The target is a thioesterase from Betaproteobacteria.

Target sequence: MTKYTEHPARSEKDQVEFESLLTDSFEERIPFNKVMGIKVHSLNPEKPILKLKMKHELMGNHHRERLHGGAIASILDAVGGLAIMMKISSDRPDYTKEQLAARFNQLGTIDMRVDFLSQGIGEEFFATGLVTRLGGRIASVQMTLTNQDDLLIATGSAAYIVS

Starting minibinder sequence: SEEDEKYAKFLDDLLEKYKKGASEDELVEELREKIEKDPDFLIKAISVARNYDGDAYELIWKLYRKLQ

Here is the predicted structure of the unmutated complex.
């Protein structure tokens, strides 16, 4: 099949506008991410990173200061989606910011598996994702969550609908 | 590149001031002064920061949103 579009490469201004859209979406417009306090730490296409600061509402409970397993799963799911969008943006510099936004709106999680490897102890947590396969309809991502001391808290793998 | 080093130095200085307690409003004014001299300054700074791990990228976006 031929390519979807025959546009010149996206300008750096349009790239920054796309990154602004993603950052705003992940930090402010996705309600659950805002409740959690998820922040975009890096949009480096090779290693996008979401950050989460510990707060009482994210704790698994009791008197122990540990991230809830659901909070861990949620940031891993979010960074999987972010990694896919950064991969698409990098693979298709000819896509406009509008085409990238359309792809973002079609993105949806199919499944996810999380391995909880250490207690979620820390002040800050960093999630990153690696796209292991990007097909026309389905993408696969592997994700990790570490704390500020590089302690590996959890890993994940997930599949997403991408169109 | 040599131009990237200019922006990397700016980002490092900006982050250092923030860590030492400079307010976001103070840093926004510094950025505004740079933009007056070069309207593309912010786009270029963000482009360089994209390859940084961390706090500089977060900070420049925080300031960008205040300028909007």
């Amino acid at each position: 099949m031929t390519k979807y579009t025959e546009h010149p490469a996206r300008s750096e201004k349009d790239q920054v506008e796309f990154e602004s859209l993603l950052t705003d979406s992940f930090e402010e417009r996705i309600p659950f991410n805002k409740v959690m306090g998820i922040k975009v730490h890096s949009l480096n296409p090779e290693k996008p990173i979401l950050k989460l600061k510990m707060k009482h509402e994210l704790m698994g409970n009791h008197h122990r200061e540990r991230l809830h397993g659901g909070a861990i799963a949620s940031i891993l799911d979010a960074v999987g989606g972010l990694a896919i969008m950064m991969k698409i943006s990098s693979d298709r510099p000819d896509y406009t910011k509008e085409q990238l936004a359309a792809r973002f709106n079609q993105l949806g999680t199919i499944d996810m598996r999380v391995d909880f490897l250490s207690q979620g102890i820390g002040e800050e947590f960093f999630a990153t994702g690696l796209v292991t396969r990007l097909g026309g309809r389905i993408a696969s991502v592997q994700m990790t969550l570490t704390n500020q001391d590089d302690l590996l808290i959890a890993t994940g793998s997930a599949a997403y609908i991408v169109s | 590149s040599e131009e990237d080093e200019k922006y990397a130095k700016f980002l490092d200085d900006l982050l250092e001031k923030y860590k030492k307690g400079a307010s976001e409003d103070e840093l926004v004014e510094e950025l505004r002064e740079k933009i007056e001299k070069d309207p593309d300054f912010l786009i270029k700074a963000i482009s360089v920061a994209r390859n940084y791990d961390g706090d500089a990228y977060e900070l420049i976006w925080k300031l960008y949103r205040k300028l909007q």

The structures and binding effects described here, however plausible, are computed predictions and have not been measured.

The mutation R65I, in binder helix 4, is predicted to be deleterious relative to the starting design. R65 forms a salt bridge with target E27, which the shorter, uncharged isoleucine cannot supply, and the variant has no reliably modelled position on the target. The charge pair probably helps anchor this end of the helix. The starting design remains the incumbent.

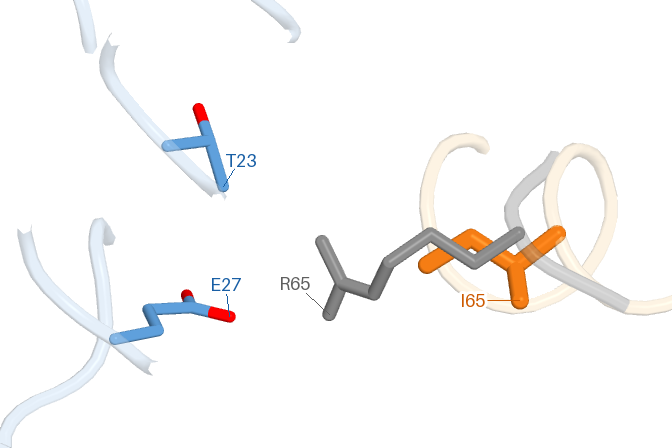
R65I beside target T23 and E27, with the old side chain in gray, the new one in orange and target residues in blue. The close-ups each come from a single predicted structure, whose polar contacts are dashed; the description keeps to bonds found in a majority of the models.

G54P, also in helix 4, is favored by the calculation. The glycine only grazes target H41, whereas the proline ring rests against both H41 and S42. Proline adds a compact nonpolar surface and restricts a flexible backbone, and either effect could account for the gain. This variant becomes the incumbent.

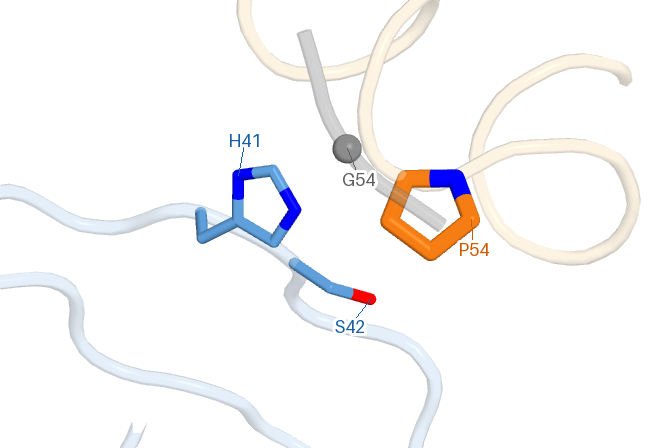
G54P with target H41 and S42.

Changing the same position again, with P54Y, gives a large predicted loss. The proline's fit against target H41 and S42 is removed, and no dependable complex emerges. Tyrosine may be too bulky for this spot, and it also gives up the backbone restraint. P54 is kept.

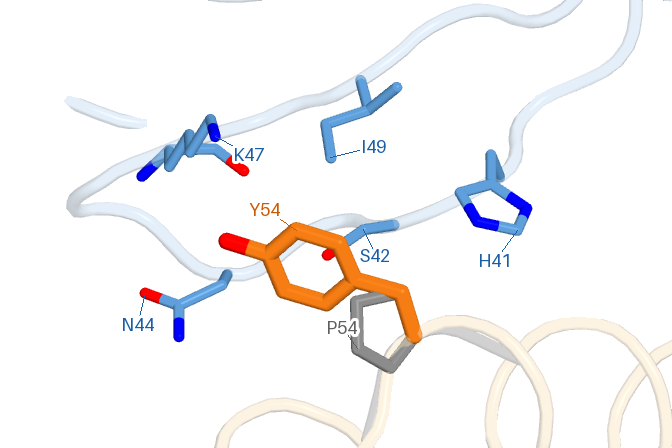
P54Y overlaid on the earlier design's pose, with target H41, S42, N44, K47 and I49.

D55E, in helix 4, is disfavored by the calculation. D55 makes only marginal contact with target H41 in the incumbent, and the longer glutamate finds no stable partner, although binder I43 gains packing against target V16. These small contact changes do not clearly explain the loss, and the mutation is dropped.

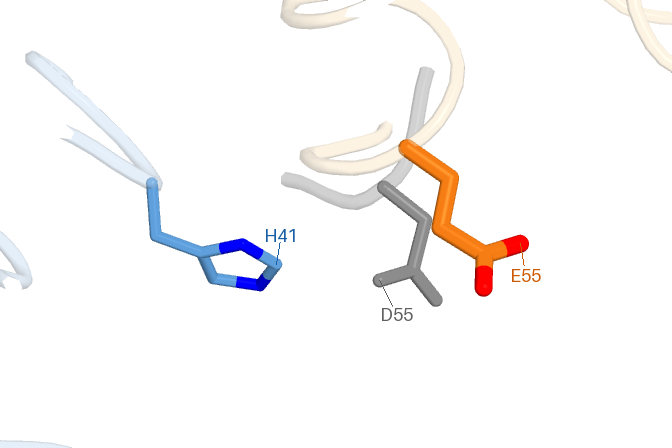
D55E next to target H41.

Combining R50E in helix 3 with P54K and Y57K in helix 4 is predicted to be strongly deleterious. In the incumbent, R50 forms salt bridges with target E12 and E19, while Y57 hydrogen-bonds to target E19 and lies against S42 and L43. The variant cannot be placed with confidence. Glutamate at position 50 would face like charges, and the flexible lysines replace the ring surfaces of P54 and Y57, so any of the mutations could contribute. None is retained.

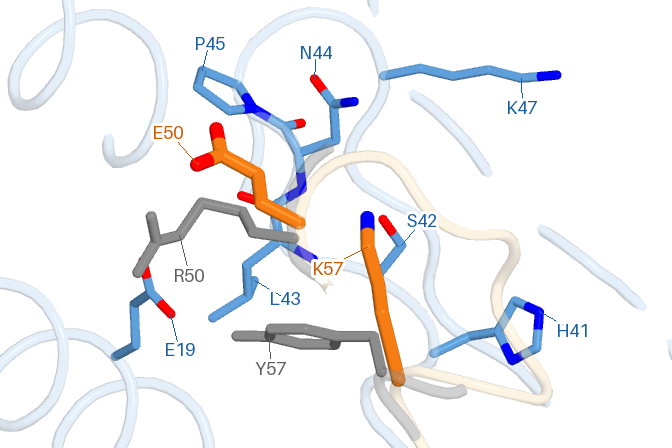
R50E and Y57K superimposed on the earlier design's pose, with target E19, H41, S42, L43, N44, P45 and K47.

The helix 3 pair I43V and I46V yields a predicted gain. V43 preserves the isoleucine's packing against target E12 and K13 and also meets V16, while V46 stays in contact with target V16. Valine is branched and nonpolar like isoleucine but one carbon smaller, which may let the helices settle together more comfortably. The individual effects are unresolved, and both mutations enter the incumbent.

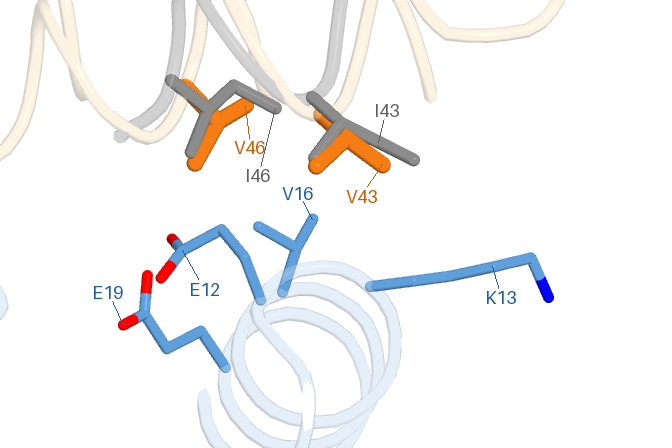
I43V and I46V facing target E12, K13, V16 and E19.

S47T and N51D in helix 3, together with Y57E, are strongly disfavored by the calculation. The hydrogen bonds from S47 to target E12 and from N51 to target N44 disappear, and neither replacement holds a steady contact. E57 hydrogen-bonds to target S42 and the L43 backbone, but lacks the tyrosine's bond to E19. Nearby, binder R50 loses its salt bridge to target E12 and leans onto L43 and N44. Binder V43 and V46 release target K13 and V16, respectively, while binder L42 picks up V16. Added negative charge near an acidic surface may drive this rearrangement. The incumbent stands.

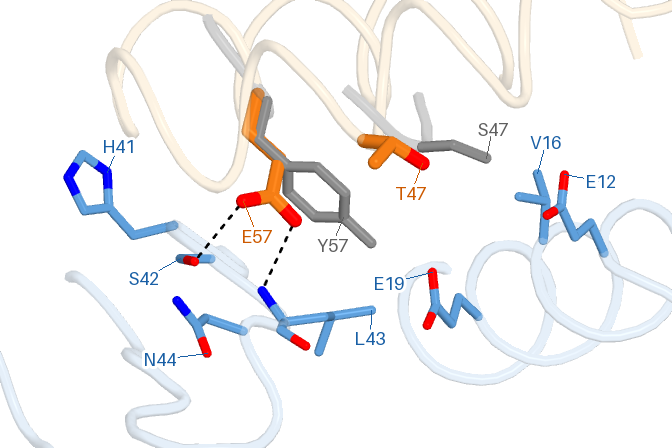
Y57E and S47T with target E12, V16, E19, H41, S42, L43 and N44.

A variant carrying R50H, P54N and Y57L shows a large predicted loss and is set aside. Its binding geometry is uncertain. Histidine is shorter than arginine and mostly neutral, making it an unlikely substitute opposite target E12 and E19. Leucine cannot donate the tyrosine's hydrogen bond to target E19, and asparagine lacks the proline ring that meets target H41 and S42. The loss cannot be assigned to any one mutation.

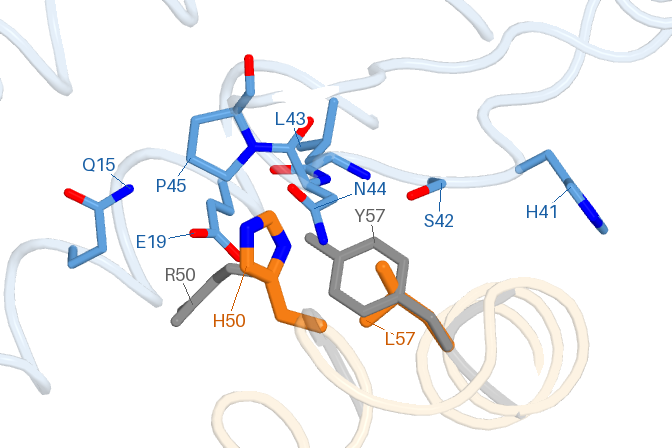
R50H and Y57L overlaid on the earlier design's pose, with target Q15, E19, H41, S42, L43, N44 and P45.

D55L with E58Q, both in helix 4, is predicted to be highly deleterious. D55 only brushes target H41, but E58 hydrogen-bonds to that histidine and forms a salt bridge with target K51. Glutamine keeps the size and hydrogen-bonding capacity of glutamate without its charge, and leucine removes a neighboring acid. No well-defined complex results, possibly because the attraction to target K51 is weakened. Both acidic residues stay.

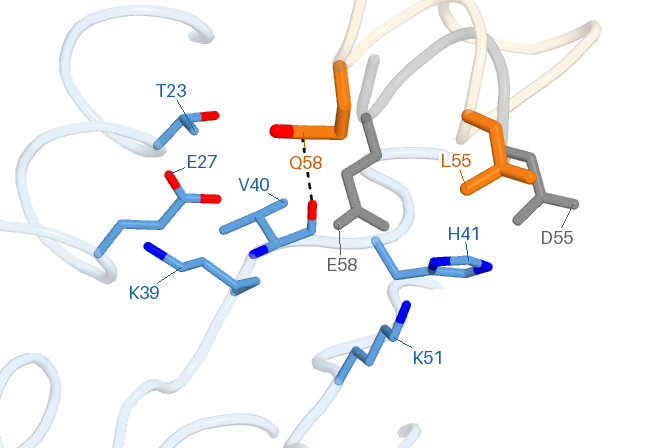
E58Q and D55L with target T23, E27, K39, V40, H41 and K51.

The single mutation Y57M produces a large predicted loss. Methionine offers neither a hydroxyl for target E19 nor a flat ring to lay against target S42 and L43, and the variant finds no convincing orientation. Because nothing else changes, the result isolates the importance of Y57, although it does not separate hydrogen bonding from packing. The tyrosine is retained.

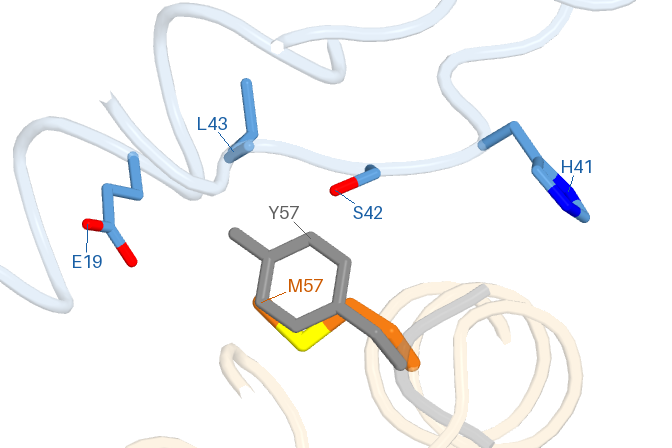
Y57M among target E19, H41, S42 and L43.

Pairing R50N with E58Q is heavily disfavored by the calculation. Neutral amides replace the charged groups that engage target E12 and E19 from helix 3 and target K51 from helix 4, and asparagine also has much less reach than arginine. The binder no longer docks reliably, which suggests that polarity alone is insufficient at one or both positions. The incumbent is unchanged.

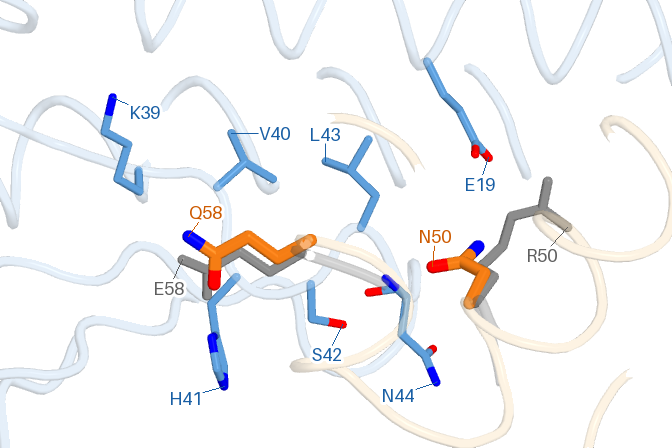
R50N and E58Q with target E19, K39, V40, H41, S42, L43 and N44.

Y57F and E58K together are predicted to be strongly deleterious. Phenylalanine retains the ring that meets target S42 and L43 but lacks the hydroxyl that bonds to E19. Lysine at position 58 would turn the attraction to target K51 into repulsion. No trustworthy pose is obtained, and the accompanying charge reversal prevents a conclusion about the hydroxyl alone. Neither mutation is carried forward.

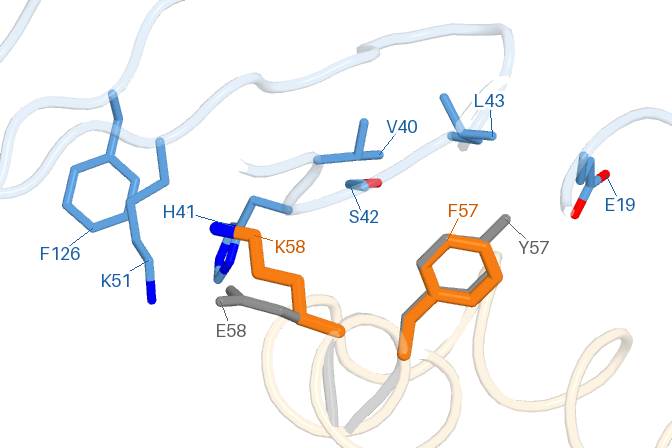
Y57F and E58K placed on the earlier design's pose, with target E19, V40, H41, S42, L43, K51 and F126.

R50K, D55E and E58L bring a large predicted loss and are discarded. The bound arrangement is unresolved. Lysine keeps the positive charge at position 50 but lacks the broad guanidinium group that may help arginine span target E12 and E19. Leucine cannot reproduce the polar bonds from E58 to target H41 and K51, and D55E is already disfavored alone in an earlier background. Each is a plausible contributor.

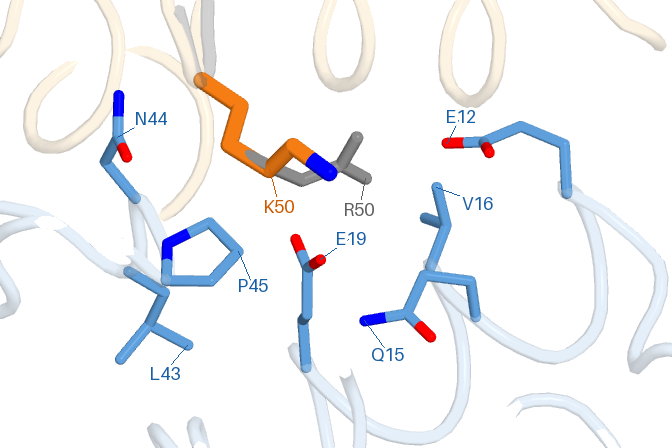
R50K overlaid on the earlier design's pose, with target E12, Q15, V16, E19, L43, N44 and P45.

With S47Y and Y57M, the calculation strongly disfavors the variant. A large aromatic residue replaces the small serine that sits against target E12, the Y57 contacts with target E19, S42 and L43 are given up, and no clear binding mode remains. Crowding at position 47 is possible, but Y57M causes a large loss by itself, so little can be inferred about S47Y. The incumbent holds.

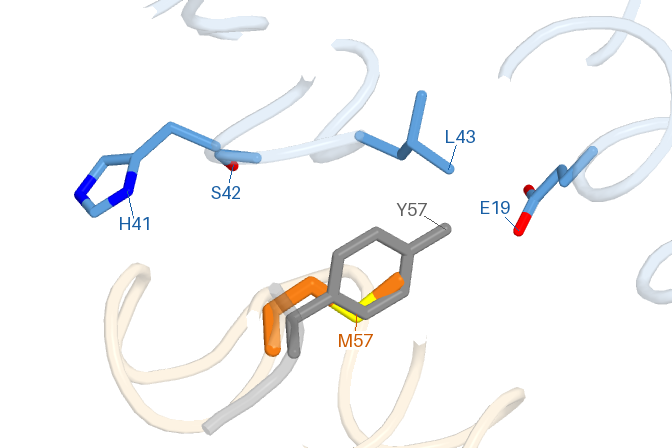
Y57M with target E19, H41, S42 and L43.

Y57W combined with R65Q is predicted to be highly deleterious. Tryptophan spreads across target V40, H41, S42 and L43 but does not hydrogen-bond to E19, and Q65 has no lasting contact in place of the salt bridge to target E27. Binder R50, W61 and Y64 gain packing with target L43, T23 and V16, respectively. However, binder V43 and S47 lose their packing with target K13 and E12, and binder N51 loses its hydrogen bond to target N44. The new packing apparently fails to compensate for the lost interactions, and the variant is not adopted.

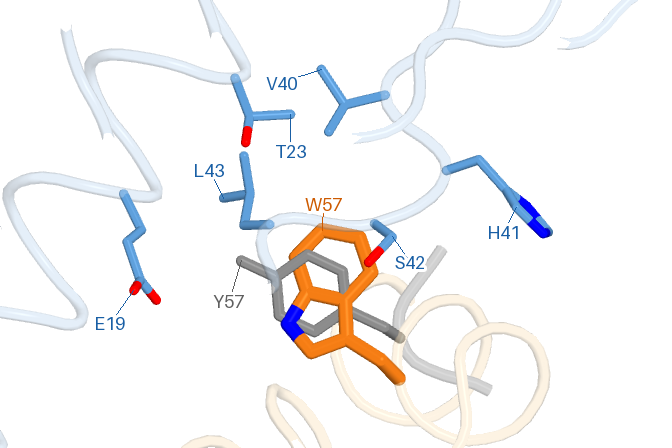
Y57W beside target E19, T23, V40, H41, S42 and L43.

On its own, E58M leads to a large predicted loss. Methionine has comparable reach but no carboxylate to hydrogen-bond with target H41 or pair with K51, and the binder's placement becomes uncertain. Consistent with the variants containing glutamine, lysine or leucine here, this suggests that these target strands call for an acidic partner. E58 remains.

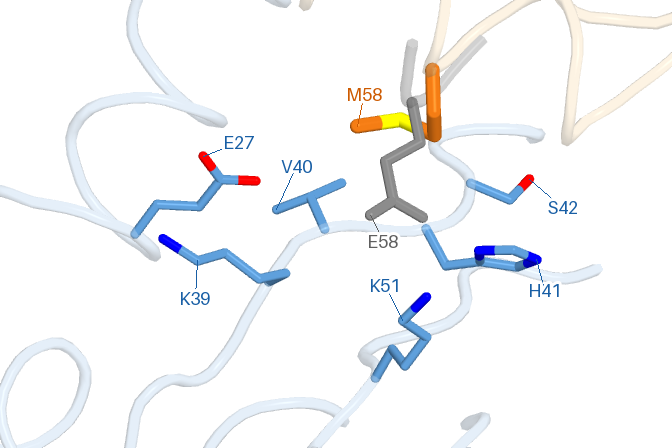
E58M with target E27, K39, V40, H41, S42 and K51.

R50Y, in helix 3, is strongly disfavored by the calculation. The arginine both lies against target E19 and pairs with the charges of E12 and E19, whereas the tyrosine variant yields no credible complex. A rigid, neutral ring is probably ill suited to bridging these carboxylates, even with a hydroxyl available. This result ties a loss directly to position 50, and the arginine is kept.

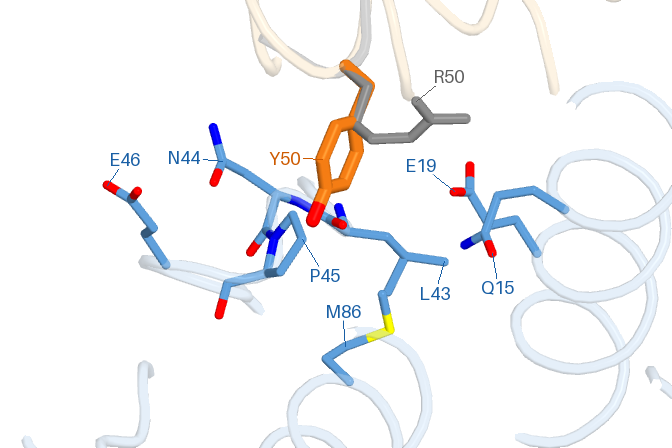
R50Y superimposed on the earlier design's pose, with target Q15, E19, L43, N44, P45, E46 and M86.

D4E in helix 1, S47A in helix 3 and W61M in helix 4 are together predicted to be strongly beneficial. Position 4 has no persistent target contact before or after. A47 still rests against target E12 despite losing the serine's hydrogen bond, so that bond is dispensable in this setting. Where W61 covers target V16, E19 and S20, M61 lies along E19, S20 and T23. Binder Y64 now reaches target V16 and S20, and binder R50 adds packing against target P45. The slimmer, flexible methionine may follow the target helix more closely and leave room for Y64, although no mutation can be credited individually. All three pass into the incumbent.

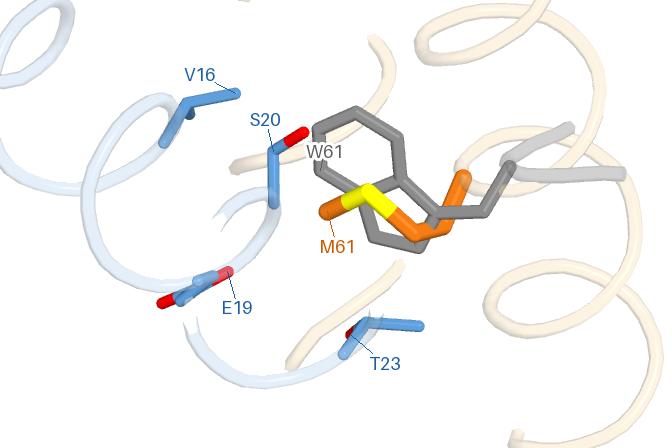
W61M against target V16, E19, S20 and T23.

V43K in helix 3, with E58I and Y64A in helix 4, gives a large predicted loss. Lysine puts a long, positive side chain where valine meets target E12 and K13. Isoleucine removes the polar bonds to target H41 and K51, and alanine is probably too short to replace the tyrosine against target V16 and S20. The variant has no settled pose. Given the E58M result, losing the glutamate could be sufficient, leaving the other effects unknown. The mutations are rejected.

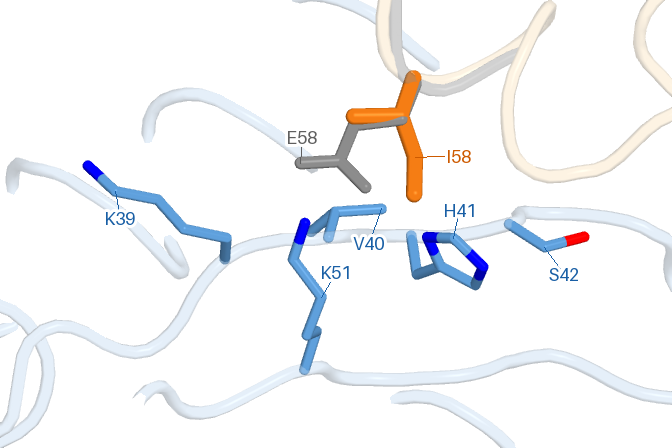
E58I overlaid on the earlier design's pose, with target K39, V40, H41, S42 and K51.

The best design overall carries D4E, I43V, I46V, S47A, G54P and W61M. It shows a large predicted gain over the starting design, and its interface is modelled with confidence.

Final sequence: SEEEEKYAKFLDDLLEKYKKGASEDELVEELREKIEKDPDFLVKAVAVARNYDPDAYELIMKLYRKLQ

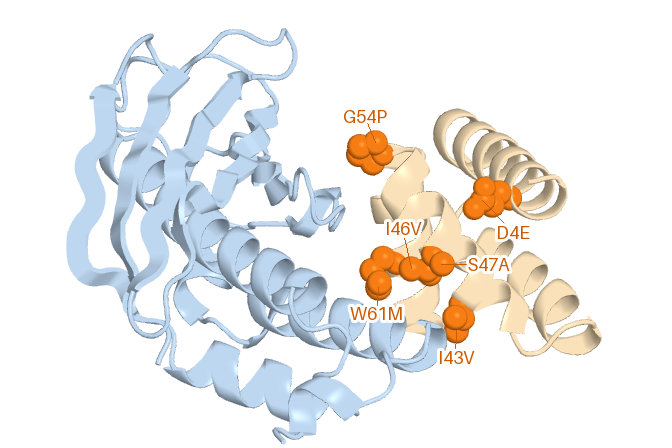
The whole final complex, with the target in pale blue, the binder in pale orange and side chains that differ from the start as orange spheres.

Against this target, the predictions favor a binder whose helices 3 and 4 present specific polar anchors. Position 50 needs a long, positive side chain, with arginine pairing with target E12 and E19. Position 57 favors tyrosine, which hydrogen-bonds to target E19 while covering S42 and L43, and position 58 favors glutamate opposite target H41 and K51. A single mutation at each of these positions gives a large predicted loss. Arginine is also preferred at position 65, where it pairs with target D24 and E27 in the final model. Binder N51 and D55 add hydrogen bonds to target N44 and H41, respectively.

Around these anchors, the predictions favor mostly compact or adaptable nonpolar side chains. Proline at position 54, against target H41 and S42, is supported by an isolated mutation. Valines at 43 and 46, alanine at 47 and methionine at 61 are supported in combinations, and together with binder Y64 they line the target helix from E12 to T23. The predictions argue against neutralizing or reversing the anchoring charges, replacing Y57, placing a bulky aromatic ring at position 54 or lengthening D55 to glutamate.